Interviewer: How does a nanobody grip a mostly helical surface where lysines and acidic side chains surround small nonpolar patches? That is the problem posed by this DinB family protein from Acidobacteriota.

The target sequence: MKHRVMTLAAISLVAVASGLSAHEPSVASQAGLRGEILAEIDAVEKKLLALAGAVPPEKFGWRPGEGVRSVSEVYMHVAGGNYMIPTFIGIKPPEGIDRGMEKSVTEKGKVVAALKQSFDHLRKAVRDTPDADWDSKVKLFGRIDSSKRGVFLLLLNHAHEHLGQSIAYARSNGVAPPWSEGPEPPKPAAKPGS

The starting nanobody: QVQLVESGGGLVQAGGSLRLSCAASGSISGVIFMGWYRQAPGKQRELVAAIINEGDLYYADSVKGRFTLSRDNAKNTVYLQMNSLKPEDTAVYYCNVLKETDYWGQGTQVTVSS

Structure prediction before any mutation:
Amino acid sequence: MKHRVMTLAAISLVAVASGLSAHEPSVASQAGLRGEILAEIDAVEKKLLALAGAVPPEKFGWRPGEGVRSVSEVYMHVAGGNYMIPTFIGIKPPEGIDRGMEKSVTEKGKVVAALKQSFDHLRKAVRDTPDADWDSKVKLFGRIDSSKRGVFLLLLNHAHEHLGQSIAYARSNGVAPPWSEGPEPPKPAAKPGS
Amino acid sequence: QVQLVESGGGLVQAGGSLRLSCAASGSISGVIFMGWYRQAPGKQRELVAAIINEGDLYYADSVKGRFTLSRDNAKNTVYLQMNSLKPEDTAVYYCNVLKETDYWGQGTQVTVSS
Repeated sequence: MKHRVMTLAAISLVAVASGLSAHEPSVASQAGLRGEILAEIDAVEKKLLALAGAVPPEKFGWRPGEGVRSVSEVYMHVAGGNYMIPTFIGIKPPEGIDRGMEKSVTEKGKVVAALKQSFDHLRKAVRDTPDADWDSKVKLFGRIDSSKRGVFLLLLNHAHEHLGQSIAYARSNGVAPPWSEGPEPPKPAAKPGS
Repeated sequence: QVQLVESGGGLVQAGGSLRLSCAASGSISGVIFMGWYRQAPGKQRELVAAIINEGDLYYADSVKGRFTLSRDNAKNTVYLQMNSLKPEDTAVYYCNVLKETDYWGQGTQVTVSS
């Protein structure tokens, strides 16, 4: 009886070891990571586009203070990052994209279109980078040691940090994020009587 | 899931008109973005016209004043009326709807002869 228990335990250990051998280096982490990054890109784009679409056109020039980006400049800054940062991994922006667009493109329809097209560019960059290249070393901004994977993570983080900024901008203008089912945006504070 | 079927493409002489239709298999109500892209041979796909969040419109400068985007929510259909067509408008036109993800049609060929 006890010898049979040890045999069963050995079988269980082999099965557990086979399950623990599921640290499958052959499953390219880049392939799974590519899918995860693409899903996250889709999610942040959807939120940015929904939010930009909800902001009234007349608010695209609004800024919270002097020296701070306007609504349009923040969205165009995200688009600019999606176009220009991949140049550090050898991926050129489409023809007609220039760095002045952050300040010169201010009309809502053009801003939303530019933003969407910039995410198309980012997704193509992620899809087209071969698995073998994801760990390839790059000099980001000419001086920061990184990898192609690190550039894609930077672009994802960049979009999310400006999503946070854009949510605050929208709420400051009485616009709730469309994906929230929260209450009507707070009414602006009444002027104090003096 | 949403399926998109384009129709209305074809061959037309310069100066002529075509109306593209994009029929969706599901509701296009409440979508973030819907519109038309085009891709000419050897060129990158470009956004031509879009409806943003139920009301705001975009037109590429090359088509502004000649193309009109509209929708029929009862039929779940988006239309692109293309007037004063030029040979430069020759491309495959793709319908795109962004809902929970991007949905794309199969494309419809538009050829404008000089």

Designer: Every structure and binding effect here is computed, not measured. Numbering is sequential along each chain, with no antibody scheme. Initially, binder I32, I52 and Y58 cover nonpolar patches, while binder F33, Y37, N96, L98 and D102 gather around target K116.

Interviewer: Trial 1 changes the binder by I32->M/L98->E/D102->G. What happens?

Designer: A large predicted loss. M32 shifts from target K46 toward G53, and E98 gains a salt bridge to target K116. But G102 gives up bridges to target K116 and R123, and binder Y37 loses its hydrogen bond to target D120. The new bridge apparently cannot compensate.

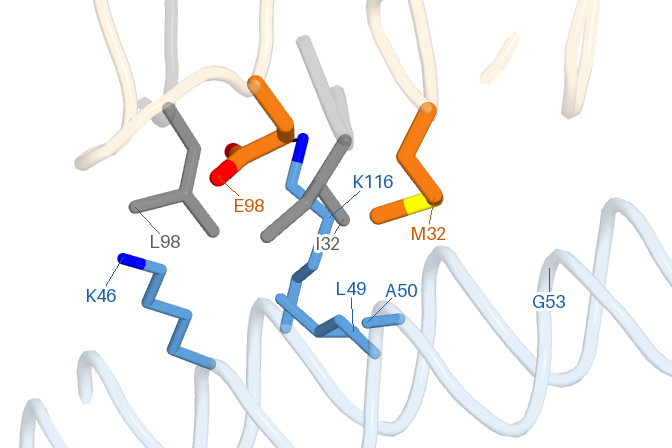
I32->M/L98->E near target K46, G53 and K116, with old side chains gray, new ones orange and target residues blue. In every panel, a dashed line is a polar contact in that particular model; the description keeps to bonds found in a majority of the models.

Interviewer: And trial 2, I32->L/N53->E?

Designer: It ranks far worse. I32 rests against target K46, L49 and A50, and N53 hydrogen-bonds to the backbone of target G53. Glutamate lacks asparagine's donor group, which may matter, but the variant has no reliable placement to inspect.

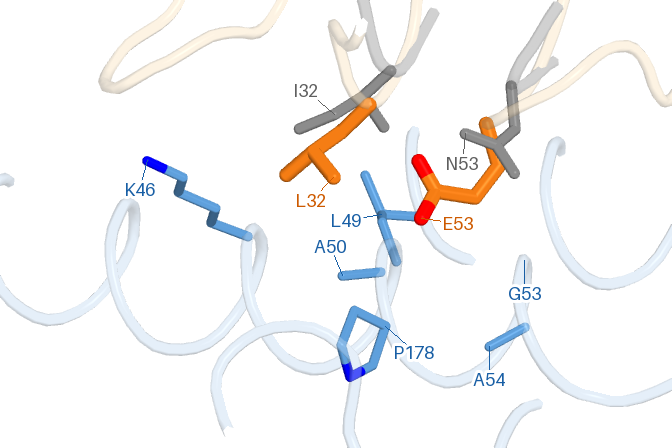
I32->L/N53->E beside target K46, L49, A50 and G53.

Interviewer: What about N96->D/E100->Y/D102->S, all in CDR3, for trial 3?

Designer: It comes out far behind in the prediction. D96 turns a hydrogen bond with target K116 into a salt bridge, Y100 only grazes the target, and S102 loses both of aspartate's bridges. Again, an acid elsewhere seems not to replace the one at 102.

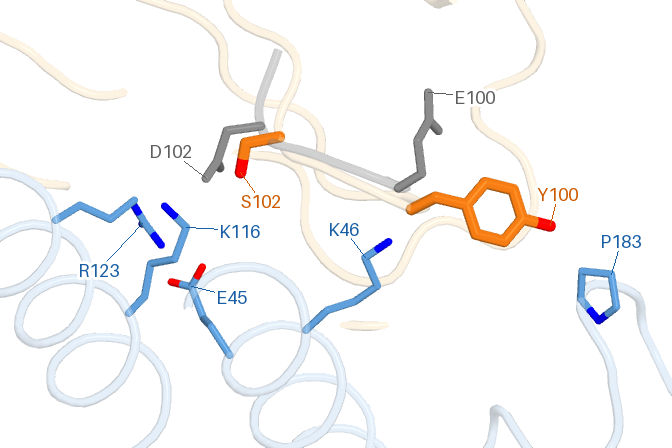
E100->Y/D102->S with target K46, K116, R123 and P183.

Interviewer: Trial 4 is N96->S/T101->L.

Designer: That is predicted to be very harmful. N96 hydrogen-bonds to target K116, while T101 just brushes target D42. Serine may be too short to reach the lysine, though the new geometry is uncertain.

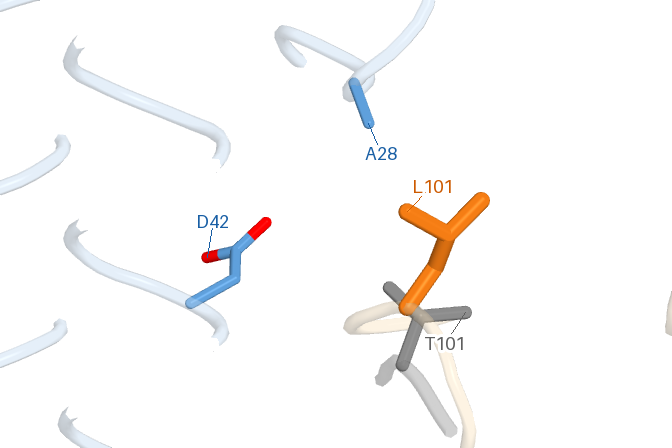
T101->L near target A28 and D42.

Interviewer: How does I32->V/I52->T fare in trial 5?

Designer: It ranks far worse, with no dependable binding arrangement. I52, in CDR2, lies against target G109 and V112. Both substitutions shrink nonpolar contact residues, and threonine adds polarity, but this pair cannot separate their effects.

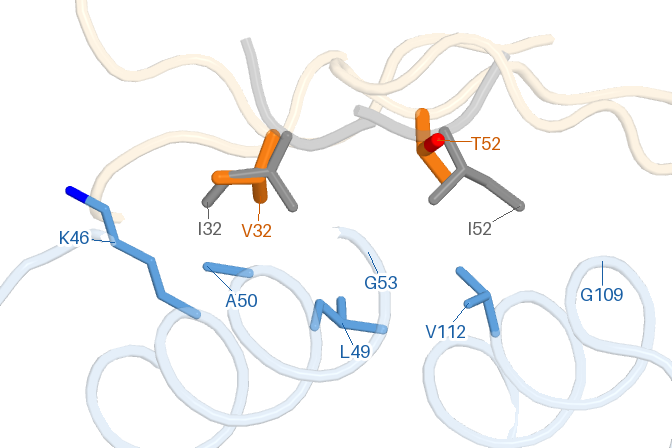
I32->V/I52->T with target L49, A50, G109 and V112.

Interviewer: And I52->P/Y58->T in trial 6?

Designer: Another large predicted loss. Y58 spreads across target G109, K110 and A113. Threonine offers much less surface, and proline may distort CDR2, although the new contacts cannot be trusted.

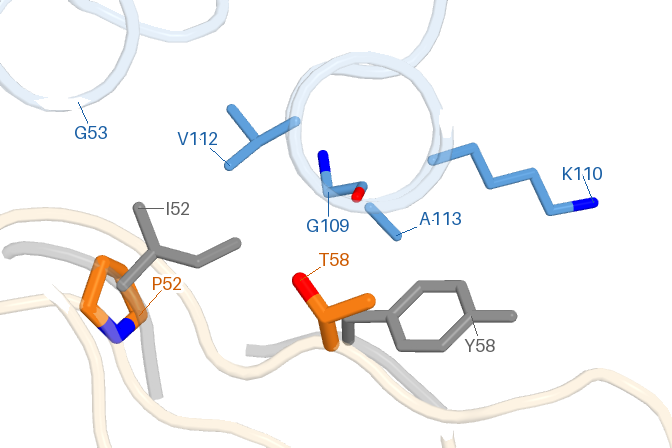
I52->P/Y58->T overlaid on the earlier pose, near target G109, V112 and A113.

Interviewer: Trial 7 brings M34->I/E54->G/T101->S.

Designer: It comes out ahead in the prediction and becomes the current lead. Binder positions 34 and 54 have no stable target contact before or after, and S101 drops a faint touch on target D42. Binder E100 gains a backbone hydrogen bond to target K46, while binder N53 loses its bond to target G53. Binder D102 loses both its bridge to target R123 and its unfavorable closeness to target D120. These mixed changes do not explain the gain; altered loop shape is one possibility.

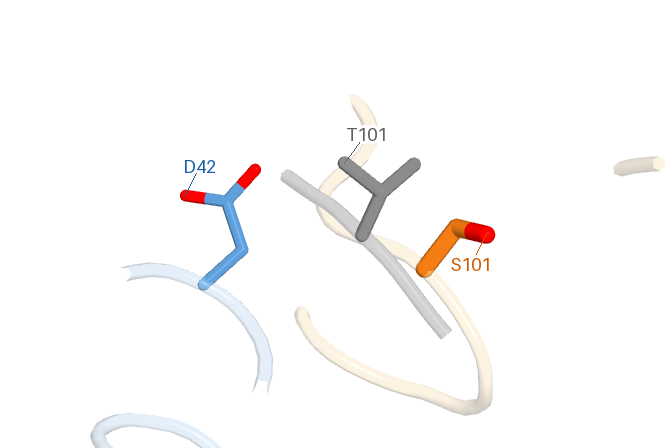
T101->S beside target D42.

Interviewer: From that lead, what does I32->V/E100->D do in trial 8?

Designer: It ranks better, and both substitutions carry forward. V32 keeps target K46 and A50 but releases L49, which binder F33 now covers. D100 loses the backbone bond to target K46. Binder L98 moves from target L49 to E45, and binder Y37 settles against target D120. This repacking may help. Valine is evidently acceptable here, which casts suspicion on I52->T in trial 5.

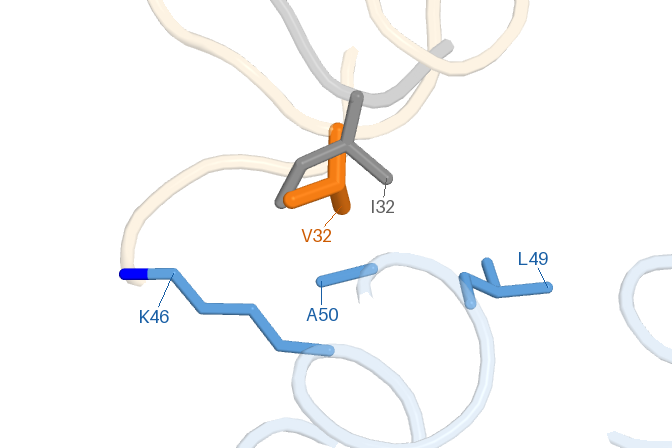
I32->V with target K46, L49 and A50.

Interviewer: What about trial 9, N53->Q/D100->R?

Designer: It falls far behind the current lead in the prediction. N53 only skims target G53 and A54, and D100 has no lasting contact. With no credible placement for the variant, the contacts leave this unexplained.

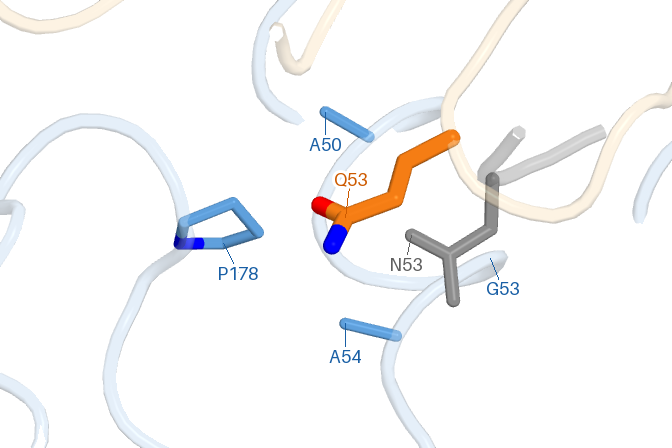
N53->Q near target A50, G53, A54 and P178.

Interviewer: Trial 10 is I52->R/Y58->L.

Designer: A large predicted loss, with the binding geometry unresolved. Arginine puts a long, charged chain where isoleucine meets target V112, and leucine removes the ring lying over target G109 and A113. Either could spoil the fit.

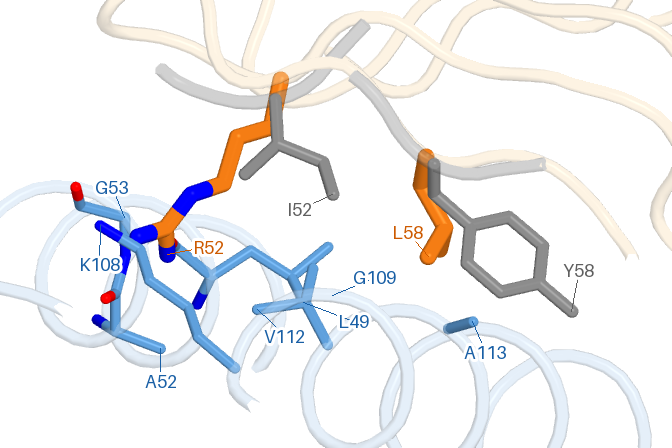
I52->R/Y58->L overlaid on the earlier pose, near target G109, V112 and A113.

Interviewer: And Y58->W/S101->F/D102->E in trial 11?

Designer: It ranks far worse. In the current lead, S101 hydrogen-bonds to target D42, and D102 again bridges target K116 and R123. F101 loses that hydrogen bond. E102 keeps the bridges but approaches target D42 and E45 as well as D120, suggesting more repulsion. W58 also loses target K110, and binder L47 its backbone bond to target Q117.

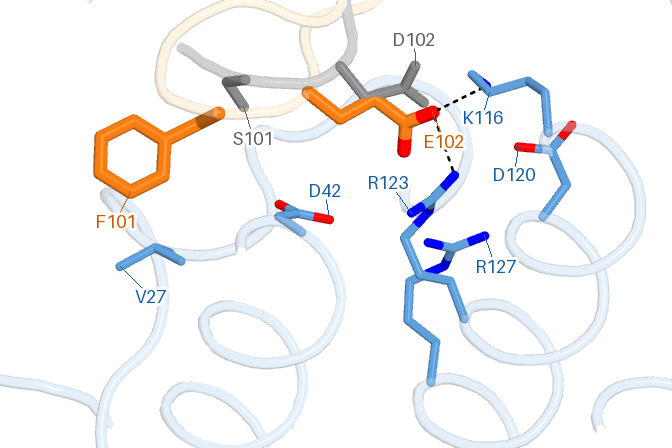
S101->F/D102->E among target D42, K116, D120 and R123.

Interviewer: How does trial 12, F33->L/N53->E/S101->K, turn out?

Designer: It is predicted to be very harmful. L33 keeps target K116 but loses L49, E53 makes only glancing contacts, and K101 forfeits the hydrogen bond to target D42 without forming a salt bridge. A nearby opposite charge does not guarantee pairing.

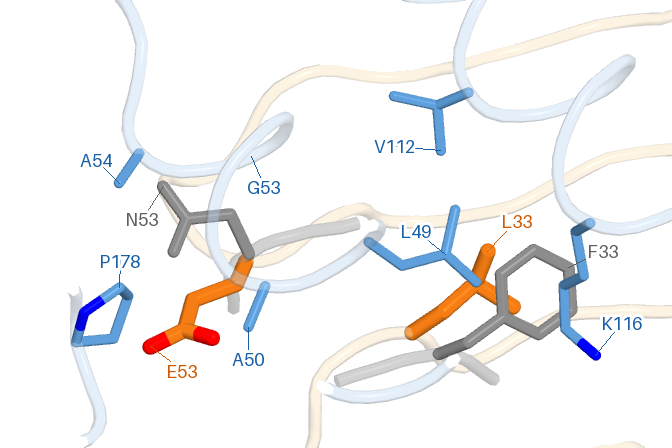
F33->L/N53->E with target L49, G53, K116 and P178.

Interviewer: What of V32->Y/D102->Y in trial 13?

Designer: It comes out far behind in the prediction, and its placement is uncertain. Tyrosine may crowd valine's spot against target K46 and A50, and it cannot reproduce aspartate's charge pairing with target K116 and R123.

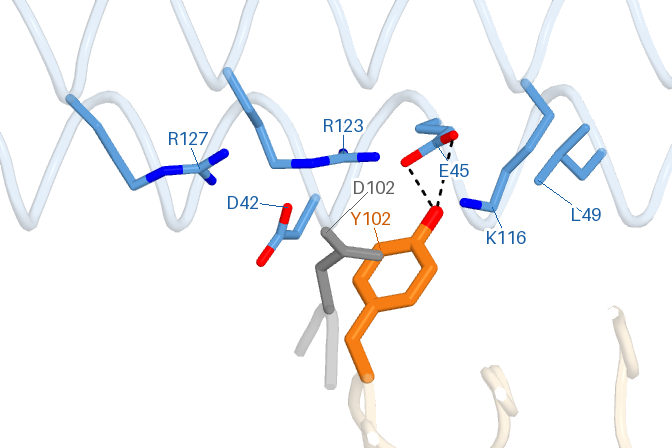
D102->Y near target E45, K116 and R123.

Interviewer: Trial 14 makes F33->W/N96->R.

Designer: That ranks far worse, with no trustworthy model of the complex. F33 and N96 both meet target K116, so extra bulk and a positive charge beside that lysine are plausible causes.

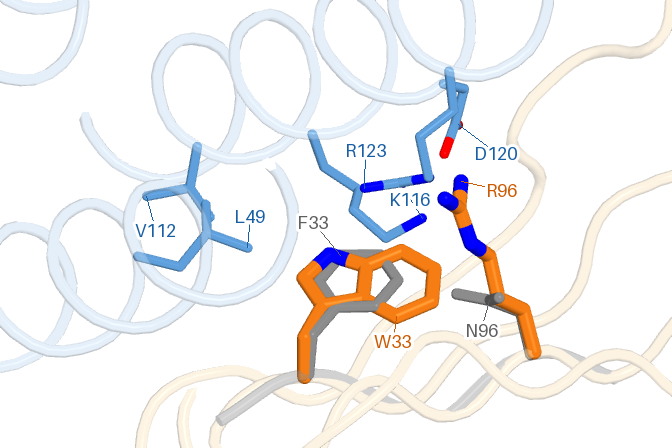
F33->W/N96->R overlaid on the earlier pose, near target L49, K116 and D120.

Interviewer: And trial 15, F33->M/N53->K/D56->N?

Designer: The predicted loss is large. M33 loses target L49, K53 hardly reaches target G53, and neutral N56 gives up the salt bridge to target K108. Binder Y37 and N96 also lose hydrogen bonds to target D120 and K116, respectively, so the damage may be shared.

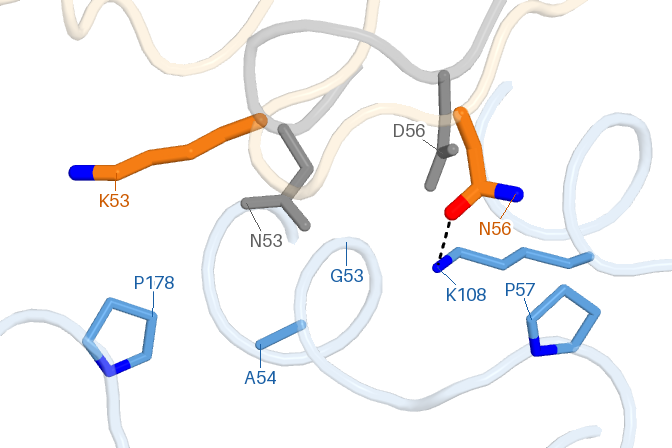
N53->K/D56->N with target G53, P57 and K108.

Interviewer: What does V32->L/F33->L/G54->E do in trial 16?

Designer: It is predicted to be strongly harmful. V32 and F33 together cover target K46, L49, A50 and K116. Two leucines may fit poorly there, but the new contacts are unresolved, and restoring E54 could contribute.

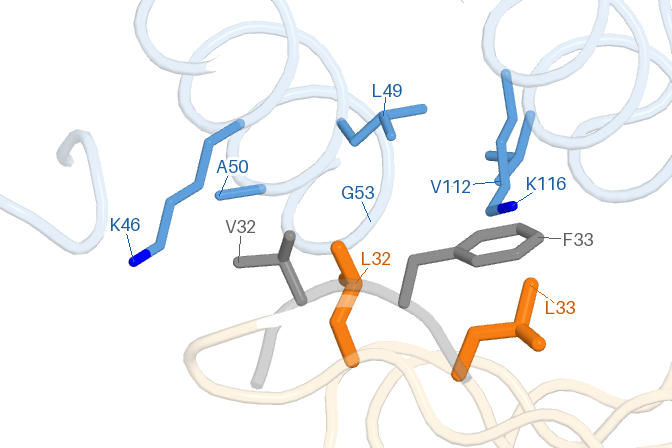
V32->L/F33->L beside target K46, L49, A50 and K116.

Interviewer: And Y58->N/K99->Y in trial 17?

Designer: It ranks worse, so the current lead stands. N58 hydrogen-bonds to the backbone of target G109 but loses K110 and A113, while Y99 gains a backbone bond to target K46. The added bonds seem not to repay the lost aromatic surface.

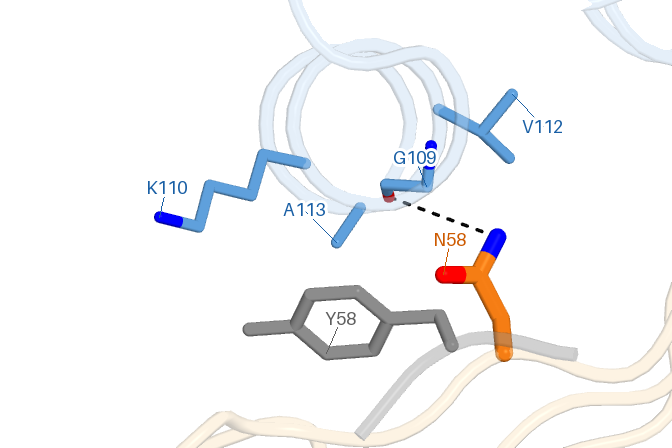
Y58->N with target G109, K110, V112 and A113.

Interviewer: Which design is best overall?

Designer: The trial 8 design, carrying I32->V/M34->I/E54->G/E100->D/T101->S. It ranks far better than the start, with a confidently predicted interface.

Its sequence: QVQLVESGGGLVQAGGSLRLSCAASGSISGVVFIGWYRQAPGKQRELVAAIINGGDLYYADSVKGRFTLSRDNAKNTVYLQMNSLKPEDTAVYYCNVLKDSDYWGQGTQVTVSS

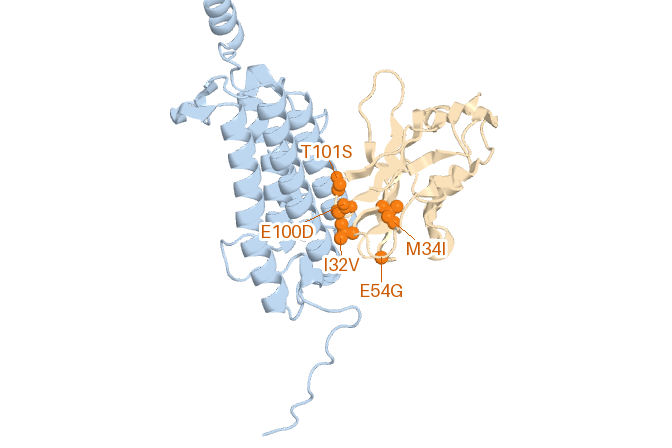
The final complex, with the target pale blue, the binder pale orange and side chains that differ from the start as orange spheres.

Interviewer: What does this target want from a binder?

Designer: The predictions favor surrounding target K116 with the binder's aromatic F33, hydrogen-bonding Y37 and N96, and short, acidic D102, which also reaches target R123. Binder acids D56 and D61 pair with target K108 and K110, and the small hydroxyl of binder S101 suits target D42.

For packing, they favor compact V32 against target A50, nonpolar I52 against target V112, L47 against target A113 and Q117, and the Y58 ring across target G109, K110 and A113. They disfavor removing those acids, replacing the rings at binder 33 and 58, putting polarity or proline at 52, and adding bulk at 32 or 101. Because the substitutions come in groups, each single-position preference remains an inference.